# Reshaping a minibinder for an N-acetyltransferase domain

Our target is an N-acetyltransferase domain-containing protein from Saccharospirillum: MDIRAVETTDLDAWVTLRQALWTDLERDTGLDECRAILVNTNEVAFIAWQDDRPVGLIEGQIYRGDDELYGHVEGWYVADEVRGRGVGKALMSALSSWFLHRHIRTVFSDTNPSYPLSPAAHEAAGFEEVDRIIIYRQRLNADRNR

We start from this 63-residue minibinder: MLEQLDRKYVIFEYKGELYYGLLDTFLDEDTGKIKEIIRQPINIDTHKPLKKIDVDKVKIIIR

Computed backbone of the complex, before any changes:
Amino acid sequence: MDIRAVETTDLDAWVTLRQALWTDLERDTGLDECRAILVNTNEVAFIAWQDDRPVGLIEGQIYRGDDELYGHVEGWYVADEVRGRGVGKALMSALSSWFLHRHIRTVFSDTNPSYPLSPAAHEAAGFEEVDRIIIYRQRLNADRNR
Amino acid sequence: MLEQLDRKYVIFEYKGELYYGLLDTFLDEDTGKIKEIIRQPINIDTHKPLKKIDVDKVKIIIR
């Protein structure tokens, strides 16, 4: 397994992984976003390769807050075929090393129920939960109560 | 530190569908202005996620 920062030659593999993570992402839009990331020194992406197949993706970005710069995980995906083999943790380690080289001391990430393995993966990578939002909806039937 | 990540729940419309997400802000160094993004957008009905999206590309319903 080989993990490396994305390059222009990786665009097709990269956008395909993004579409697996965000299933409604249109390919041309995804390609434009990938090209923008490649030229932005505050953004990075890594792909995990196994036998020349792209099997995982992580994206990160540096932001400026009030007092200091901080990092944020923007996307984190591992293909089903290779889950449970430490690919997700290895991707996070690559991103964390990139942040540390840039002198970033704090990294945030967020997740939701659409990413069912993500809470356990975050804990395994050394994140701690600091907030949680629970949303309720009720639909009422105006025609008749049932 | 943790206070610097003050995110607010929003409901917005994008391409004719309703989403919820977390409003986040940062300083855009190119313009010198505060920029707003919505993180973790989730379709309210299908539960399908979107990538983070700029506030100026959506219609905010509840802020």
């Amino acid at each position: 397994m080989d993990i490396r920062a994305v390059e222009t030659t990786d665009l097709d593999a990269w956008v395909t992984l993004r579409q697996a993570l965000w299933t409604d992402l249109e390919r041309d839009t995804g390609l434009d976003e990938c090209r923008a990331i490649l030229v932005n020194t505050n953004e990075v992406a890594f792909i995990a390769w196994q036998d020349d197949r792209p099997v995982g993706l992580i994206e990160g970005q540096i932001y400026r807050g009030d007092d200091e710069l901080y990092g944020h995980v923007e996307g984190w995906y591992v293909a089903d075929e290779v889950r449970g083999r430490g690919v997700g943790k290895a991707l996070m380690s690559a991103l964390s090393s990139w942040f540390l080289h840039r002198h970033i001391r704090t990294v945030f990430s967020d997740t939701n129920p659409s990413y069912p393995l993500s809470p356990a993966a975050h804990e395994a990578a050394g994140f701690e939960e600091v907030d949680r939002i629970i949303i309720y909806r009720q639909r009422l039937n105006a025609d008749r109560n049932r | 530190m943790l206070e610097q990540l003050d995110r607010k729940y929003v409901i917005f419309e994008y391409k004719g569908e309703l989403y919820y997400g977390l409003l986040d802000t940062f300083l855009d160094e190119d313009t010198g202005k505060i920029k707003e993004i919505i993180r973790q957008p989730i379709n309210i009905d299908t539960h399908k996620p979107l990538k983070k999206i700029d506030v100026d590309k959506v219609k905010i319903i509840i802020r």

Let's walk around the site. The target's strands offer aromatic Y63 and H72, acidic E74 and basic R64. Its loops supply acidic D110, a nonpolar patch at I133 and I135, and positive charge at R137 and R139. Target W22, in a loop, joins helix residues R18 and E33 to form a surface both aromatic and charged. The binder meets all this with its own strands and loops.

Every structure and binding outcome here comes from a prediction model, with nothing measured. Each round makes one swap in the current lead, the best design so far, and only an improvement is carried forward.

## The binder's long loop

We begin with K48R. The binder's lysine forms a salt bridge with target D24. Predicted affinity is about the same, so the starting design stays. In a different pose, the arginine pairs with target E33 and rests against W22 and L25, plausibly trading one acidic partner for another of similar value.

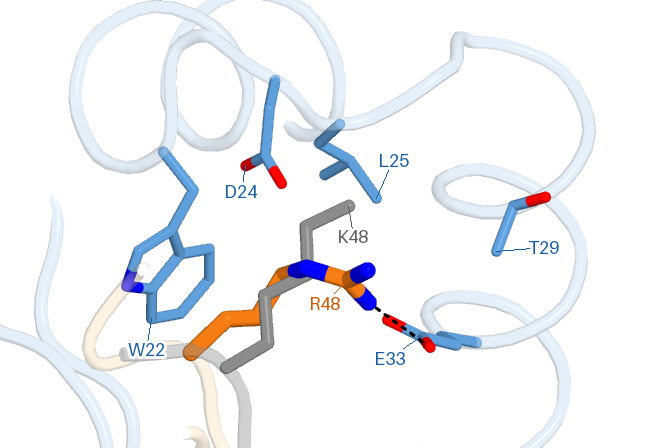
K48R, with the old binder laid onto the new pose, shows the old side chain in gray, the new one in orange, and target W22, D24, L25 and E33 in blue. In every panel, a dashed line is a polar contact in that particular model; some don't hold up in repeat predictions, and the text doesn't count them.

Next comes I42T, at an isoleucine that leans on target N112. The variant scores level with the current lead and is set aside. Threonine makes a hydrogen bond to that same asparagine, which seems to be worth about as much as the packing it replaces.

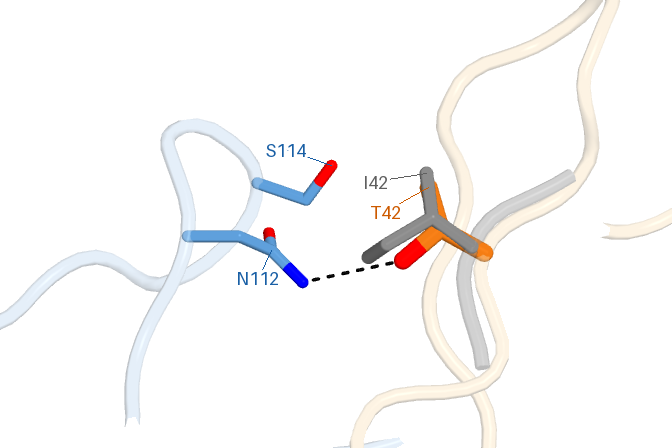
I42T is shown with target N112 and S114.

T46N replaces a threonine that has no steady contact with the target. Predicted affinity holds, and we keep the threonine. Asparagine finds no lasting partner either, as might be expected of an exchange between small polar residues. Elsewhere, binder R39 gains contact with target D110, to no evident benefit.

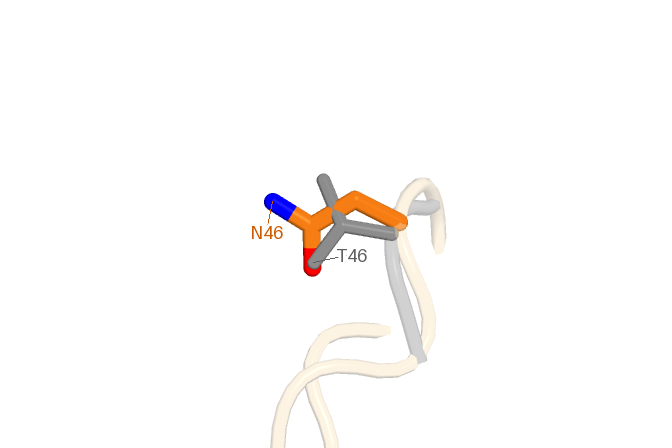
T46N is shown with no target residue close enough to draw.

Now consider K51Y. This lysine lies against target R18, W22 and E33, with its positive charge near that of R18. Predicted affinity rises, and K51Y becomes the current lead. Tyrosine touches the same residues, while binder K48 gains packing with target D24 and binder P49 loses it with target S114. A large neutral ring may suit this surface and relieve repulsion, though that inference applies only to this version of the loop.

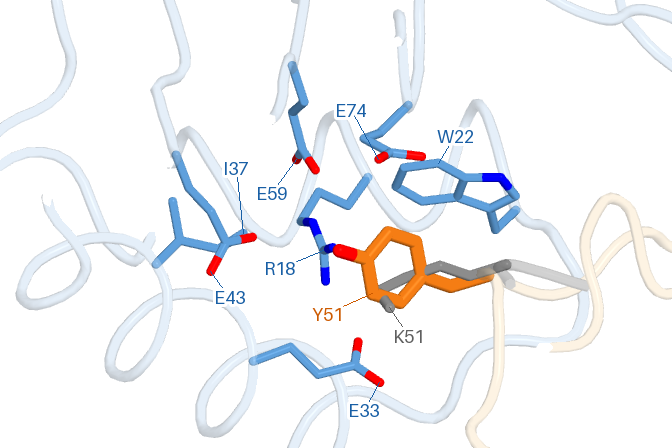
K51Y appears among target residues including R18, W22 and E33.

## The binder's second and third strands

R39Q alters the third strand, where arginine lies against target Y63 and H72, hydrogen-bonds to H72 and forms a salt bridge with E74. Predicted affinity falls sharply, and the swap is dropped. The model cannot place this variant with confidence, so we have no new contacts to read. Glutamine is shorter and neutral, and probably cannot replace the arginine's reach and charge.

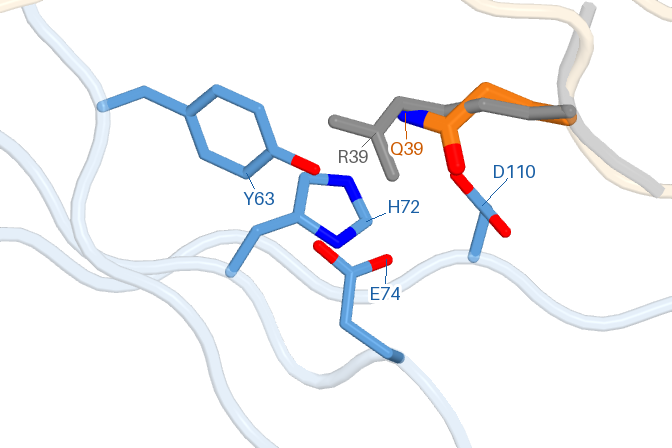
The R39Q variant is laid onto the earlier pose, beside target Y63, H72, E74 and D110.

On the second strand, F26E replaces a ring that rests on target Y63. The result is a far poorer predicted binder. Glutamate hydrogen-bonds to target Q61, and binder Y9 and E29 pick up target I133 and N40, respectively. But binder R7 loses its hydrogen bond to target H72, and binder L27 loses its packing and backbone bond with target R64. The aromatic contact may help seat this whole region.

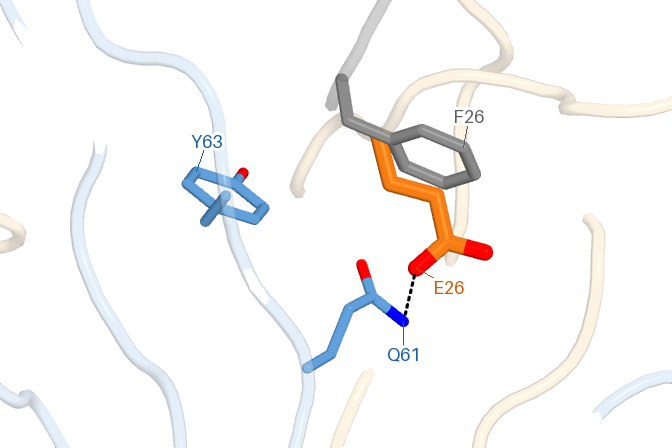
F26E is shown near target Q61 and Y63, with the old binder laid onto the new pose.

Along the same strand, L22E changes a leucine that touches target I133. This is expected to hurt badly, and no reliable arrangement of the complex emerges. A likely reason is that a carboxylate beside a nonpolar patch must shed water without gaining a partner.

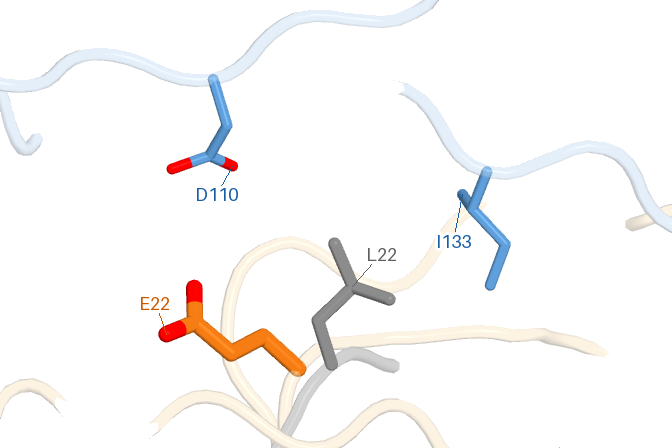
L22E is drawn with target D110 and I133.

We return to the third strand for R39Y, again replacing the arginine that engages target Y63, H72 and E74. The variant scores far below the current lead, which still carries only K51Y. Its placement is too uncertain to interpret. Since neither an amide nor an aromatic ring substitutes, the long, positively charged side chain probably matters.

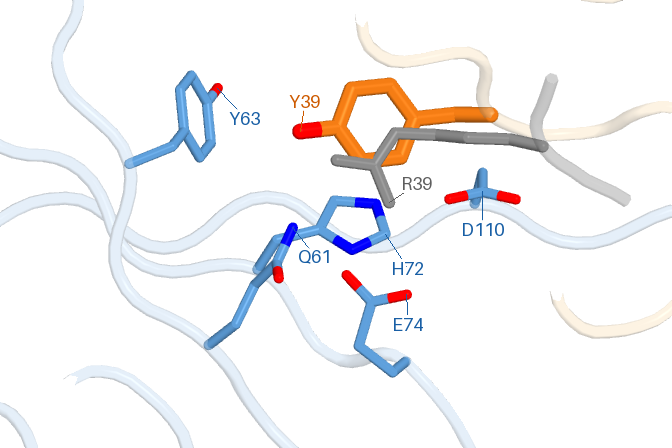
R39Y appears with target Q61, Y63, H72, E74 and D110.

## Along the loop, from target R137 to W22

H47G removes the side chain of a histidine whose backbone hydrogen-bonds to target S114. Predicted affinity increases, making H47G/K51Y the current lead. Glycine only grazes S114, and contacts between binder Q40 and target Y115, and between binder P49 and target W22, disappear. The contacts don't explain the gain. Perhaps glycine's backbone freedom lets the loop relax.

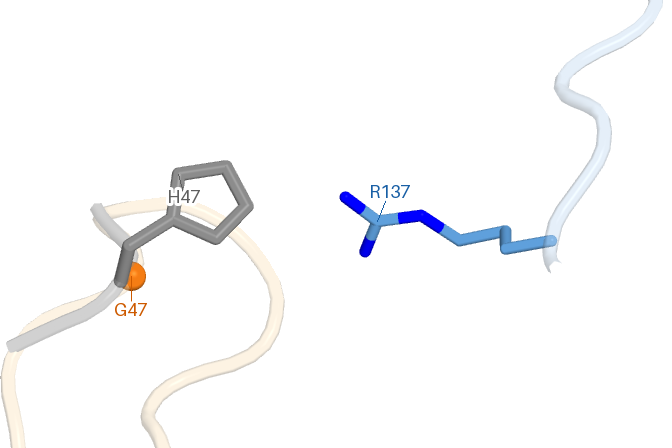
H47G is shown with target R137.

With I44L, we exchange isomers at a residue whose backbone hydrogen-bonds to target R137. There is little change in predicted affinity, so isoleucine stays. Leucine keeps the bond and adds packing against R137. Binder G47 bonds to target S114 and binder P49 regains target W22, while binder L22 lets go of target I133. These small adjustments may simply cancel.

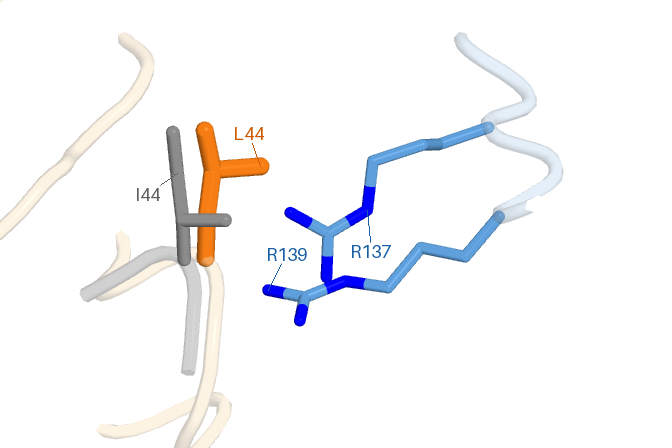
I44L sits beside target R137 and R139.

What about P49H? The proline touches target Y115, and its backbone bonds to the backbone of target T23 and D24. Predicted affinity decreases, and we keep proline. Histidine retains those interactions, adds hydrogen bonding to target T23 and S114, and contacts W22 and S114. However, binder K15 loses target T29 and binder L50 loses target L25. Proline's rigidity may shape the loop in a way that added contacts cannot repay.

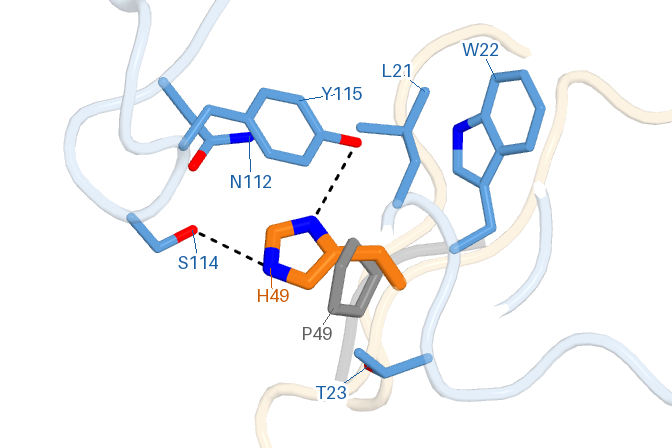
P49H is drawn among target residues including W22, T23, S114 and Y115.

K52N replaces a lysine that hydrogen-bonds to target Q61 and Y63 and forms a salt bridge with E74. We get a much poorer predicted binder, with no trustworthy placement on the target. Asparagine presumably lacks the length and charge to serve this polar cluster, and lysine stays.

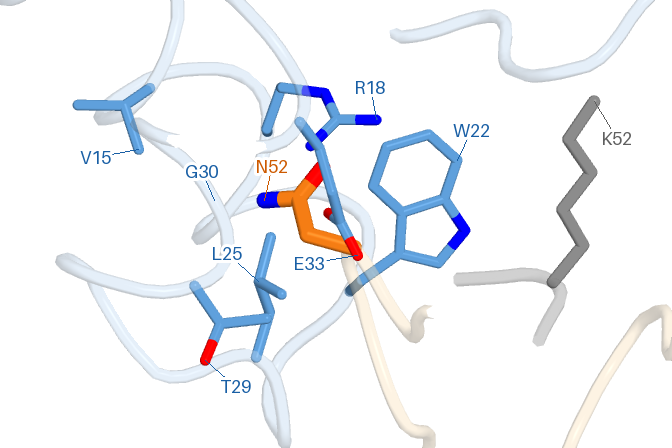
The K52N variant is laid onto the earlier pose, with target residues including R18, W22, L25 and E33.

Y51K puts lysine back where tyrosine meets target R18, W22 and E33, now with glycine at binder position 47. It scores about even with the current lead, so tyrosine remains. The pose shifts: lysine is still near target R18, but forms a salt bridge with E33 and touches W22 and L25. Binder M1 gains target Y63, R64 and L69, binder K15 loses target E26 and T29, and binder E17 leaves the like charge of target D24. Tyrosine's earlier advantage therefore seems to depend on the surrounding loop and pose.

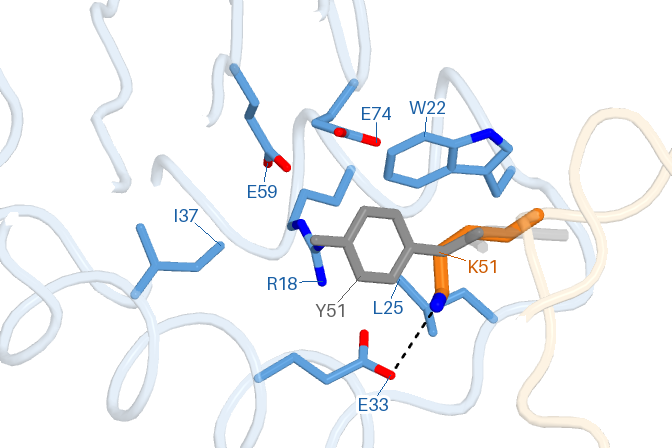
Y51K appears with target residues including R18, W22, L25 and E33.

## The first strand and the surface around target W22

Y9R changes a first-strand tyrosine that lies against target I135. The swap is expected to hurt and is left behind. Arginine still reaches I135, so the contact alone doesn't account for the difference. A flexible, charged side chain is probably a less suitable cover for this nonpolar spot than a ring.

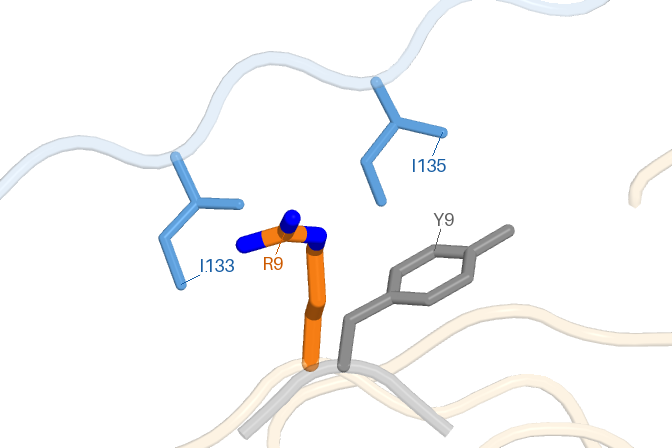
Y9R is shown against target I133 and I135.

Nearby, R7P replaces an arginine that hydrogen-bonds to target H72 and pairs with D110. Predicted affinity is essentially unchanged, and the current lead stands. Proline makes no steady target contact, and the salt bridge from binder K52 to target E74 also goes. Proline usually disrupts strands, too, so this tolerance is unexplained. It cautions us against assuming that every modelled salt bridge is needed.

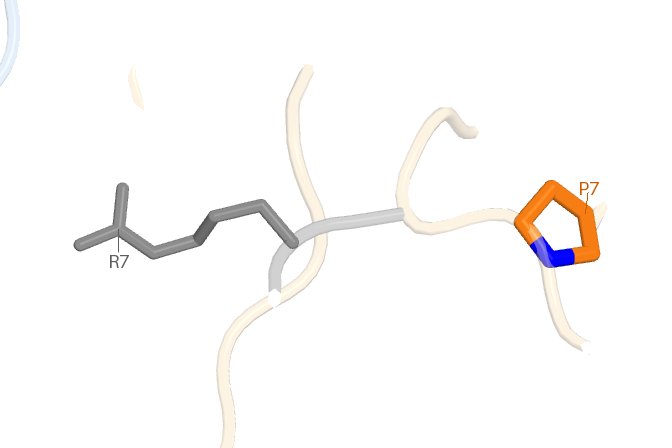
R7P is shown with the old binder laid onto the new pose and no target residue near enough to draw.

Back in the loop, Y51H puts a smaller ring in place of the tyrosine touching target R18, W22 and E33. This one scores below the current lead. Histidine contacts target W22, L25 and E33 and hydrogen-bonds to E33, but no longer touches R18. Binder P49 gains target W22, while binder K48 loses target T23. Since lysine can match tyrosine in this background, reach may matter more than aromatic character.

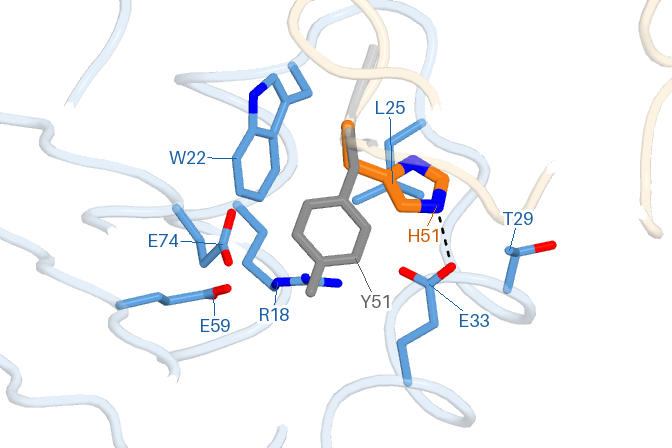
Y51H is drawn with target residues including R18, W22, L25 and E33.

E3K reverses the charge of a first-strand glutamate that has no steady target partner. The variant is a better predicted binder and becomes the current lead. In a shifted pose, lysine lies against target R64, and binder M1 settles onto target I62, Y63 and R64. Binder Y9 gives up target I135, and binder K15 loses target E26 and T29. Lysine and arginine are both positive, so the gain more likely comes from packing and reseating the binder's N-terminus than from attraction between them.

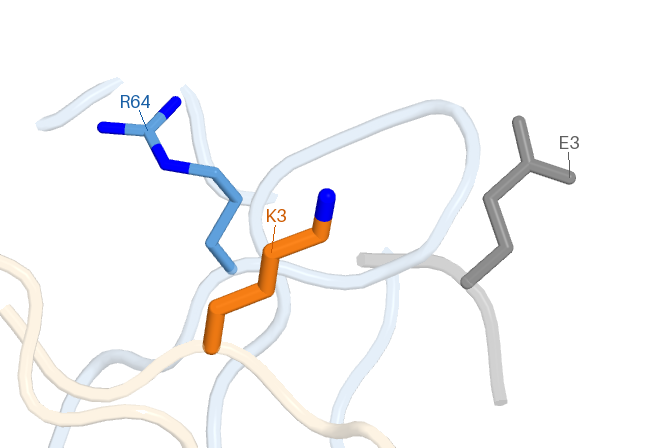
E3K is shown beside target R64, with the old binder laid onto the new pose.

## The whole interface

The best design overall is E3K/H47G/K51Y: MLKQLDRKYVIFEYKGELYYGLLDTFLDEDTGKIKEIIRQPINIDTGKPLYKIDVDKVKIIIR

Its predicted affinity is far above that of the start, and its interface is modelled with confidence. Binder L2 and Q4 make backbone hydrogen bonds with target R64, while binder Y51 now hydrogen-bonds to target R18 and E33.

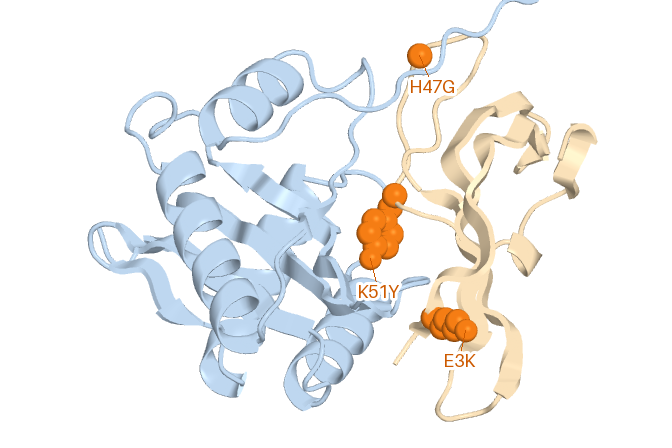
The whole final complex shows the target in pale blue, the binder in pale orange, and the side chains changed by E3K/H47G/K51Y as orange spheres.

So what does this target want? The predictions favor a binder with arginine at 39, reaching target Y63, H72 and E74, and a ring at 26 against target Y63. They favor keeping binder L22 and Y9, uncharged side chains by the target's I133 and I135 patch, and a long, positive side chain at 52. Binder L22 and K52 show no steady contacts in the final model, so their case rests on the earlier swaps. Binder Q40 and D45 keep their polar links to target D110 and N112, and R137 and R139, respectively, but their importance is untested.

Around that core, the predictions favor lysine at binder position 3, glycine at 47, proline at 49 and a long side chain such as tyrosine at 51. They are indifferent to the swaps tried at 7, 42, 44, 46 and 48. They argue against glutamate at 22 or 26, arginine at 9, histidine at 49 or 51, and the neutral replacements tried at 39 and 52.